# Mutational Analysis of a Nanobody Designed Against an AbiEii/AbiGii Family Toxin

The target was a nucleotidyl transferase of the AbiEii/AbiGii toxin family from Sphingomonadales.

Target sequence: MTEVPTLAVARTFWEKVTILHALHHNGKLREGMSRHYYDVLMLDQAGITNEAMGRIDLLEQVVHNKSLMFADRSASYDTAVVGTLRLSPDGATWEKLERDYGAMSEMFMAAPPKFEALMKGLAAIEGTINGR

Starting nanobody sequence: QVQLQESGGGLVQPGGSLRLSCAASGLTFSVALMSWYRQAPGKERELVATTLTGFPFPQYADSVKGRFTISRDNAKNTVSLQMNSLKPEDTAVYYCNLYSLGSENGENYWGQGTQVTVSS

Predicted complex (target, then binder):
């Protein structure tokens, strides 16, 4: 295990988290995007949240790059900072996400978490990231 | 294109050991879950062990904890499964799996499988 793989994993974590944040604010869910919610949970279970919190500069770089490339004000990139990150979908998107996850989950693992467990895990990660 | 090649399967007596190896080629990502799954005849494919790039705490199915050990050589993109204290119920085709976390497409790759038979 090297420093380079750890850095890449922490950056990947923040890239995924900012996707979840954007989806919370704009609800622009496309088919298959539920995998990003699963990926964040898997990274957290692997212990990556703590590593990523040691590299908030990577979050800032990810947000900066996405703000320049995508110009999507509905994604609320100005609030994609520690303290105000959102990892759970808003209520209007919840059912769409659940259906997408149901369609995707059989591809991931033999026994993927149920949607409710996934959402509970993401709420806990959000609390950790935001200092709650 | 990512390709996975398993090796190391075979016939072994109960209580014996085998070491499976999975070599990955064509990788363009640095962040991936690499896993071993198995499928016995007439049963669904089940997760045996999984590891993440750069993280030292692998996950195991309860049925193999303490007997199987997954290890990874990131420089060679190889994952191995050391299987000790083998039981007849471990008989299955064992598959290597790679799930990319660094790809927007969420790419999921499977090897061809290697047969493990535990029989007296």
């Amino acid at each position: 295990m090297t420093e380079v793989p750890t850095l890449a994993v922490a950056r990947t974590f923040w890239e995924k988290v900012t996707i979840l944040h954007a989806l919370h604010h704009n609800g622009k869910l496309r088919e298959g995007m539920s995998r990003h919610y699963y990926d964040v949970l898997m990274l957290d279970q692997a212990g990556i949240t703590n590593e990523a919190m040691g590299r908030i500069d990577l979050l800032e770089q990810v947000v900066h790059n996405k703000s320049l490339m995508f110009a999507d004000r509905s994604a609320s990139y100005d609030t994609a900072v520690v303290g105000t990150l959102r990892l759970s979908p808003d209520g209007a998107t919840w059912e769409k996400l659940e259906r997408d996850y149901g369609a995707m989950s059989e591809m991931f693992m033999a026994a993927p978490p149920k949607f409710e467990a996934l959402m509970k895990g993401l709420a806990a990660i959000e609390g950790t990231i935001n200092g709650r | 294109q990512v390709q996975l090649q398993e090796s190391g399967g075979g016939l072994v007596q109960p209580g014996g050991s085998l070491r499976l190896s999975c070599a990955a080629s064509g990788l363009t990502f640095s962040v991936a879950l690499m896993s071993w799954y198995r499928q016995a005849p007439g049963k669904e494919r089940e997760l045996v062990a999984t590891t993440l790039t750069g993280f030292p705490f692998p996950q195991y199915a309860d049925s193999v904890k303490g007997r199987f050990t997954i290890s990874r050589d990131n420089a060679k993109n190889t994952v191995s499964l050391q299987m000790n204290s083998l039981k007849p119920e471990d008989t299955a085709v064992y598959y290597c799996n790679l799930y990319s976390l660094g790809s927007e497409n969420g790419e999921n790759y499977w090897g061809q499988g290697t047969q493990v038979t535990v029989s007296s």

All structures and binding outcomes described here were computed, not measured.

## 1. Leu33Phe/Thr53Ser

By the model's reckoning, the Leu33Phe/Thr53Ser candidate was a far stronger binder than the starting design. In CDR1, Leu33 had made no consistent contact, whereas Phe33 lay against the target's helical Met42, Leu43 and Ala46. In CDR2, Thr53 had grazed target Pro5 and Val9, while Ser53 rested on Val4. Binder Leu101 also reached target Thr12, and binder Glu104 formed a salt bridge with target Arg30. The aromatic ring plausibly covered a hydrophobic patch beyond leucine's reach, although neither mutation was tested alone. This candidate became the current lead.

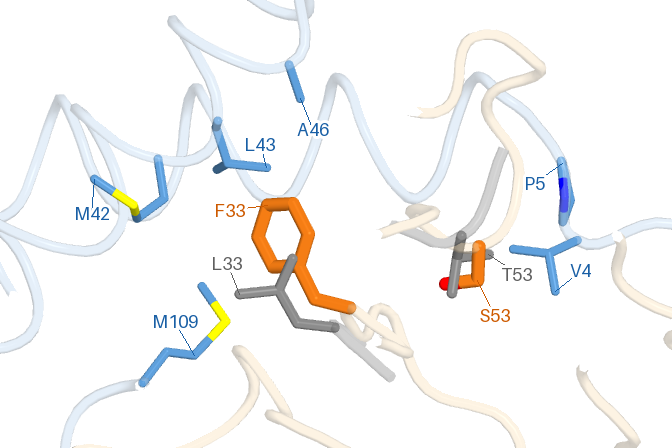
Leu33Phe/Thr53Ser, with old side chains in gray, new ones in orange, and target residues including Val4, Met42, Leu43 and Ala46 in blue. Throughout, dashed lines are the polar contacts of just the one model drawn; the description keeps to bonds found in a majority of the models.

## 2. Glu104Asp

It seemed from the prediction that the Glu104Asp candidate bound about as strongly as the current lead. The shorter CDR3 carboxylate kept the salt bridge to target Arg30 and added a hydrogen bond to His36, while binder Leu101 lost contact with target Thr12. These changes may have offset each other, and the mutation was not retained.

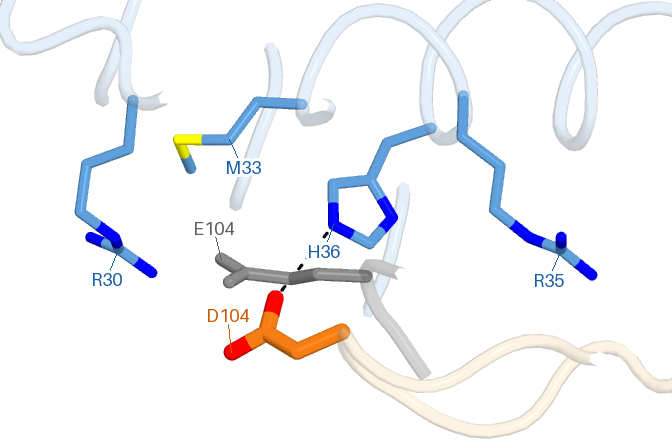
Glu104Asp beside target Arg30, Met33, Arg35 and His36.

## 3. Leu52Gln

Leu52Gln was evaluated next and gave a much looser predicted binder than the current lead. Leu52, in CDR2, had nestled among target Val9, Leu43 and Ile48. The glutamine variant could not be placed reliably, so its contacts were unknown. A polar amide would presumably be costly to bury among these aliphatic side chains.

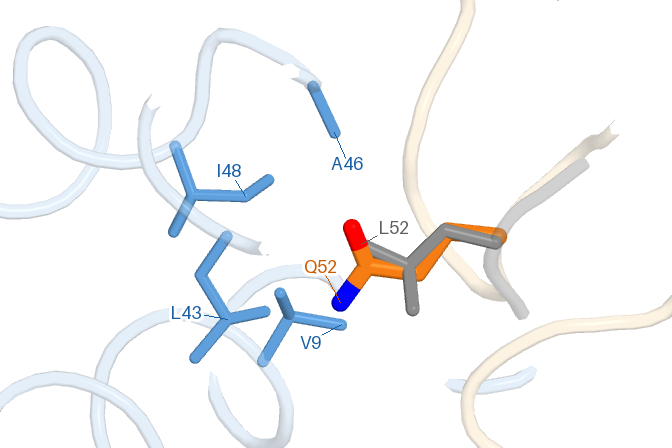
Leu52Gln, superimposed on the earlier pose, with target Val9, Leu43, Ala46 and Ile48.

## 4. Phe55Tyr/Leu101Glu

With Phe55Tyr/Leu101Glu, predicted engagement faded sharply relative to the current lead. Phe55 in CDR2 had contacted target Ile48 and Glu51. Leu101 in CDR3 had lain against target Thr12, Asp39 and Leu43, with a backbone hydrogen bond to Lys16. No dependable binding arrangement emerged for the variant. Repulsion between the new glutamate and target Asp39 was a plausible cause, but the tyrosine could also have contributed.

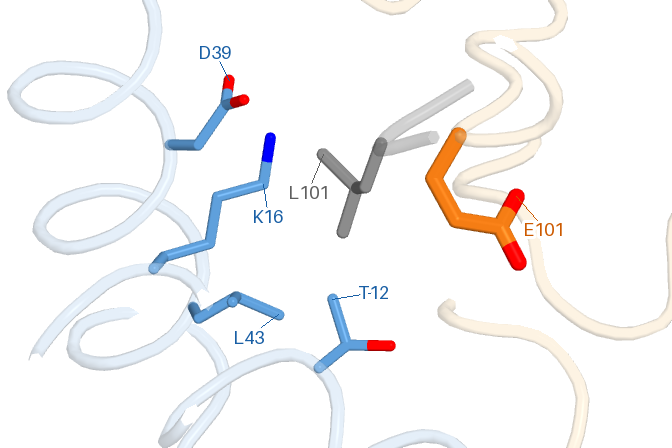
Leu101Glu, superimposed on the earlier pose, with target Thr12, Lys16, Asp39 and Leu43.

## 5. Leu52Phe

Given Leu52Phe, the candidate was expected to fall far short of the current lead. Phe52 retained leucine's target partners, Val9, Leu43 and Ile48, and added Ala46, while binder Phe55 reached target Val9. However, binder Leu101 lost its backbone hydrogen bond to target Lys16. The bulkier ring may have shifted the nanobody, suggesting that this site required the appropriate shape as well as hydrophobicity.

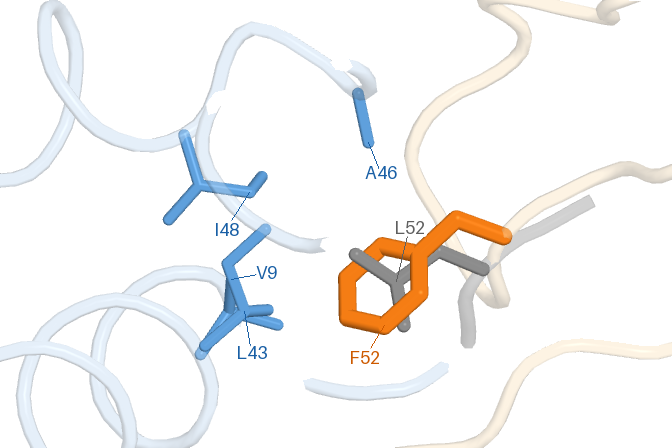
Leu52Phe among target Val9, Leu43, Ala46 and Ile48.

## 6. Val31Asp/Ser53Thr/Phe55Asp/Gly106Met

The model rated Val31Asp/Ser53Thr/Phe55Asp/Gly106Met a weaker binder than the current lead. In CDR1, Asp31 exchanged valine's nonpolar contacts with target Ala8 and Val9 for a hydrogen bond to Thr12, which binder Leu101 no longer touched. Binder residue 53 moved from target Val4 to Pro5, and residue 55 lost target Ile48 and Glu51. In CDR3, Met106 spread over target Arg35, Met104, Met107 and Phe108, where glycine had only brushed Arg35. Lost hydrophobic contact may have outweighed this gain, but individual effects were unresolved.

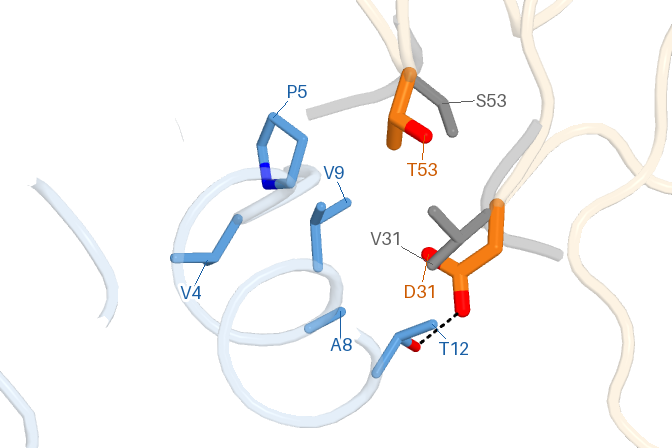
Val31Asp/Ser53Thr near target Val4, Pro5, Ala8, Val9 and Thr12.

## 7. Phe33Leu/Gly54Ser/Tyr99Thr/Asn105Thr

As modelled, Phe33Leu/Gly54Ser/Tyr99Thr/Asn105Thr appeared to bind far less strongly than the current lead. Its position on the target was uncertain. Two binder rings had been removed: Phe33, which covered target Met42, Leu43 and Ala46, and Tyr99 in CDR3, which contacted target Tyr38 and hydrogen-bonded to Arg35 and Asp39. Binder Gly54 had made a backbone hydrogen bond to target Thr6, while Asn105 had scarcely reached the target. Loss of the rings was the likeliest explanation, though not an isolated one.

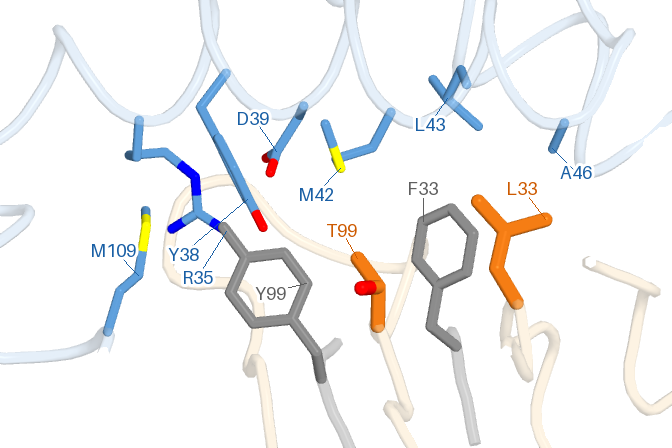
Tyr99Thr/Phe33Leu with target residues including Tyr38, Asp39, Met42 and Leu43.

## 8. Phe55Ser/Glu104Asp/Asn105Thr/Gly106Ser

Evaluation of Phe55Ser/Glu104Asp/Asn105Thr/Gly106Ser yielded a tighter predicted binder than the current lead. Ser55 gave up close contact with target Ile48 and Glu51, and Asp104 lacked the salt bridge to target Arg30. Binder positions 105 and 106, previously marginal, now formed hydrogen bonds: Thr105 through its backbone to target Lys16, and Ser106 to target Asp39.

Nearby, binder Leu101 lost target Thr12, and its backbone bond to Lys16 passed to binder Gly102, while binder Ser103 met target Glu15. A reorganized polar network in CDR3 plausibly explained the gain, although no single mutation could be credited. All four were carried forward.

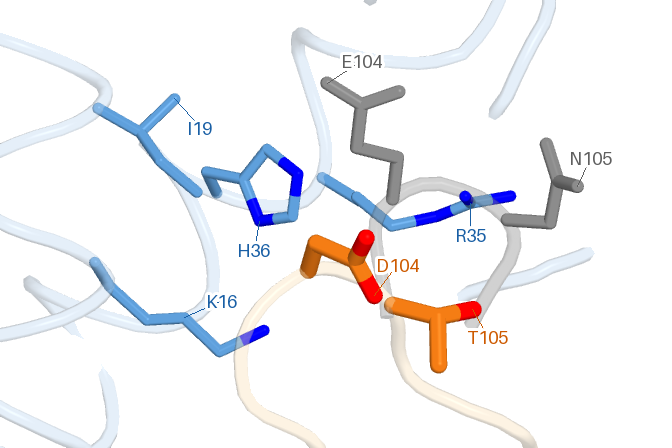
Glu104Asp/Asn105Thr, with the old binder superimposed on the new pose, near target Lys16, Ile19, Arg35 and His36.

## 9. Phe29Leu/Phe33Tyr

Computed engagement faded greatly in Phe29Leu/Phe33Tyr compared with the current lead. Tyr33 hydrogen-bonded to the backbone of target Met42 and Leu43 and stayed against Met42, Ala46 and Met109, but lost phenylalanine's packing with Leu43. Binder Tyr37 and Ser106 gained contacts, whereas Ser103 and Thr105 lost theirs with target Glu15 and Lys16. The hydroxyl may have disturbed a close hydrophobic fit. Binder residue 29 had no stable contact in either form, but could have altered the shape of CDR1.

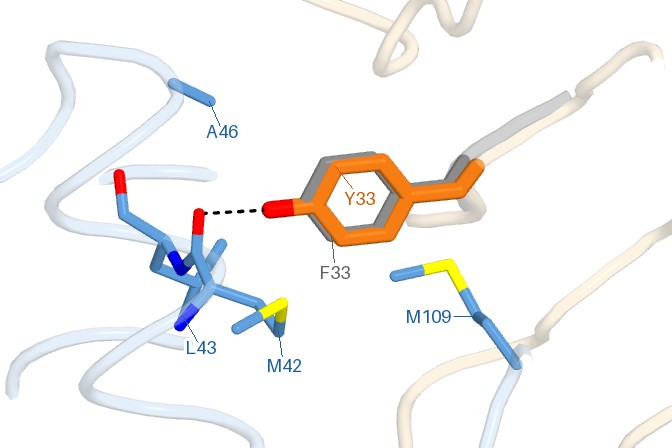
Phe33Tyr beside target Met42, Leu43, Ala46 and Met109.

## 10. Ser55Ile/Asp104Ser

With Ser55Ile/Asp104Ser, the candidate was expected to roughly equal the current lead. Both positions had made only glancing contact. Ile55 now leaned on target Ile48, and the backbones of binder Ser104 and Ser106 hydrogen-bonded to target His36 and Arg35, respectively. The extra contacts brought no evident benefit, and the lead was unchanged.

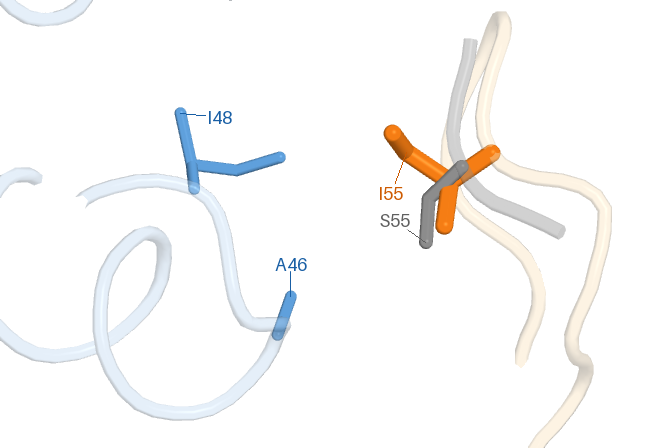
Ser55Ile near target Ala46 and Ile48.

## 11. Pro58Thr

By the model's estimate, Pro58Thr was a stronger binder than the current lead. Neither residue at this CDR2 position consistently touched the target. However, binder Phe57 gained contact with target Ala46, and binder Gln59 lost a hydrogen bond to the backbone of target Gln45. Removing proline's backbone constraint may have let the loop settle more favorably. The mutation was incorporated into the lead.

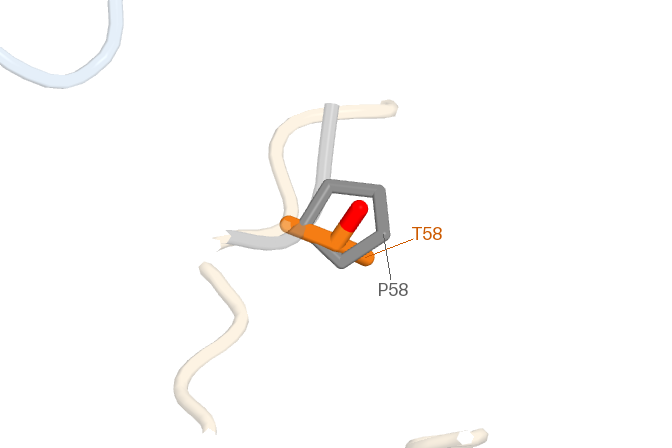
Pro58Thr, with no target residue close enough to be drawn.

## 12. Leu52Ile/Gly54Asn/Leu101Ile/Asp104Tyr

It seemed from the model that Leu52Ile/Gly54Asn/Leu101Ile/Asp104Tyr bound less strongly than the current lead. Ile52 contacted target Ala46 instead of Leu43 and Ile48, and Ile101 kept target Asp39 and Leu43 but lost Lys16. Asn54 and Tyr104, at formerly marginal positions, rested on target Pro5 and Ile19. Binder Ser103 gained a hydrogen bond to target Glu15, while binder Thr105 lost one to target Arg35. Isoleucine's branching near the backbone may have suited the leucine sites poorly, although the four effects were inseparable.

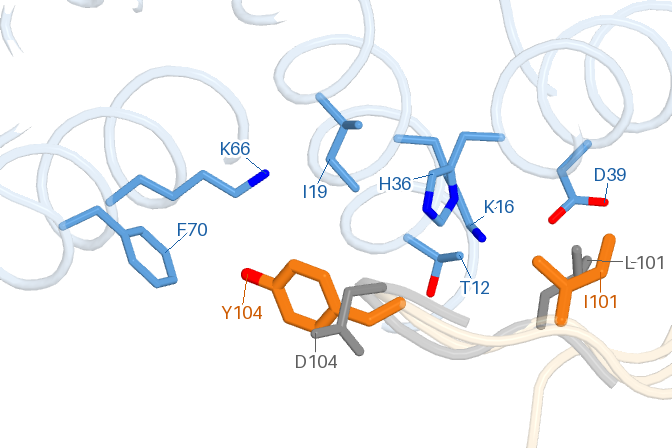
Leu101Ile/Asp104Tyr with target residues including Lys16, Ile19, His36 and Asp39.

## 13. Gly54Leu/Asn108Trp

When Gly54Leu/Asn108Trp was evaluated, the result was a looser predicted binder than the current lead. Leu54 lay against target Pro5 and Val9, where glycine had made little contact. In CDR3, Asn108 had hydrogen-bonded to the backbone of target Met107 and Phe108. Trp108 covered both residues and target Met104, but kept only the bond to Met107. Binder Ser106 and Trp110 gained contacts, while Phe33, Ser103 and Thr105 lost target Met109, Glu15 and Lys16, respectively. Added bulk at either site may have displaced these interactions.

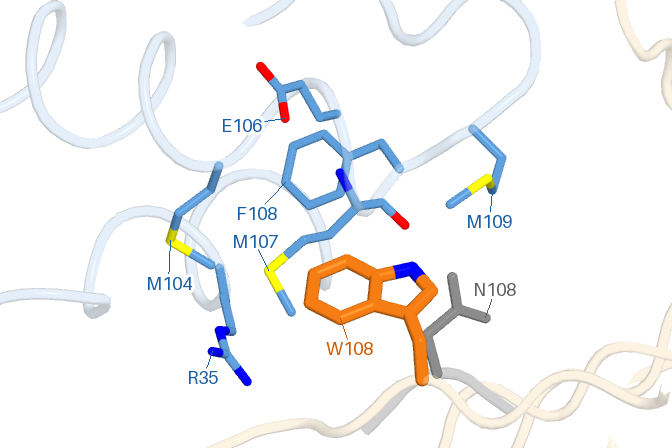
Asn108Trp with target residues including Met104, Met107 and Phe108.

## 14. Ser30Thr/Ser53Arg

Predicted engagement of Ser30Thr/Ser53Arg remained near that of the current lead. In CDR1, residue 30 exchanged a faint contact with target Val4 for one with Ala8. Arg53 lost serine's contact with target Val4 and only skimmed Val9. Both positions appeared peripheral, and neither mutation was kept.

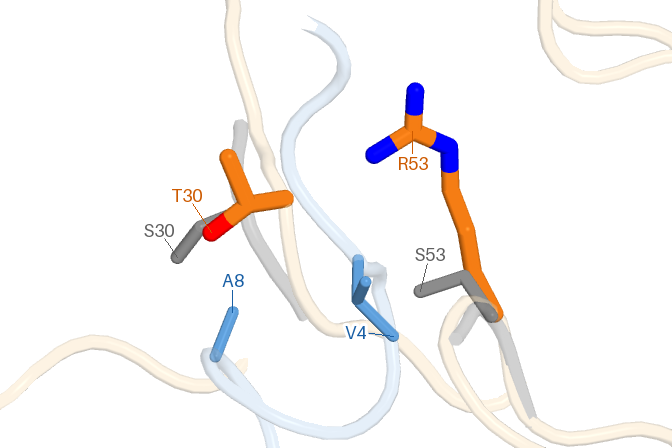
Ser53Arg/Ser30Thr near target Val4 and Ala8.

## 15. Leu27Phe/Ser103Glu

Given Leu27Phe/Ser103Glu, binding was expected to approximately match the current lead. CDR1 residue 27 made no persistent contact before or after. Glu103 stayed against target Glu15, as serine had, despite bringing like charges together. The contacts did not explain this tolerance, and the lead stood.

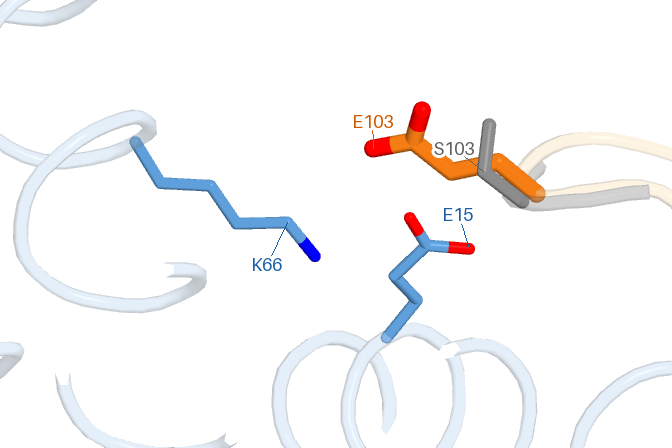
Ser103Glu near target Glu15 and Lys66.

## 16. Leu101Asn

The model judged Leu101Asn a far weaker binder than the current lead. Leucine had fitted against target Lys16, Asp39 and Leu43, whereas asparagine merely grazed Thr12, Lys16 and Asp39. Binder Thr105 also lost its hydrogen bonds to target Lys16 and Arg35. Despite its charged neighbors, this site apparently needed a nonpolar side chain, perhaps to hold CDR3 in place.

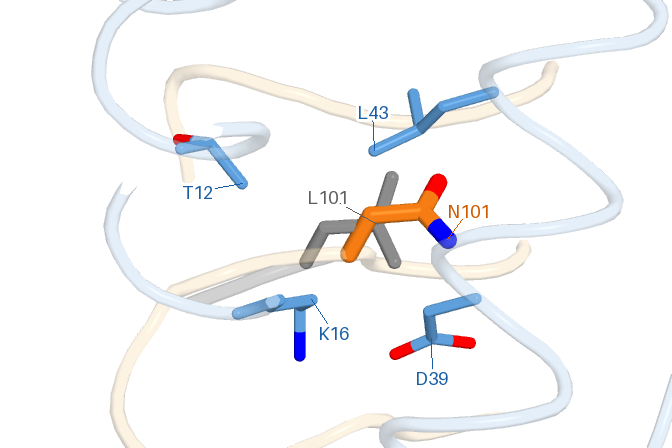
Leu101Asn among target Thr12, Lys16, Asp39 and Leu43.

## The final design and the target's preferences

The best design was candidate 11, carrying Leu33Phe/Thr53Ser/Phe55Ser/Pro58Thr/Glu104Asp/Asn105Thr/Gly106Ser. It was predicted to bind far more strongly than the starting nanobody, and its interface was modelled with confidence.

Final sequence: QVQLQESGGGLVQPGGSLRLSCAASGLTFSVAFMSWYRQAPGKERELVATTLSGSPFTQYADSVKGRFTISRDNAKNTVSLQMNSLKPEDTAVYYCNLYSLGSDTSENYWGQGTQVTVSS

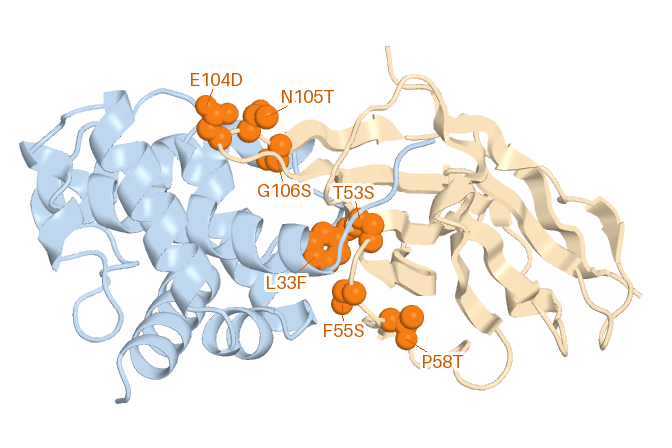
The final complex, with the target in pale blue, the binder in pale orange and side chains differing from the start as orange spheres.

The predictions favored a hydrophobic core around target Leu43, formed by phenylalanine at binder position 33 and leucines at 52 and 101, with Val31 nearby on target Ala8 and Val9. They also favored neutral hydrogen-bonding residues in CDR3: Tyr99 and Ser106 for target Asp39, Thr105 for target Lys16 and Arg35, and Asn108 for the backbone of target Met107 and Phe108. Threonine was preferred to proline at binder position 58, while positions 27, 30, 53, 55, 103 and 104 tolerated some variation.

The clearest changes to avoid, according to the predictions, were a polar side chain at binder position 52 or 101 and an aromatic ring at 52. Combined mutations also cautioned, less conclusively, against replacing Val31, Phe33 or Tyr99 and against adding bulk at 54 and 108. Overall, the modelled target rewarded a closely fitted nonpolar core and a well-seated CDR3 more than additional contacts alone.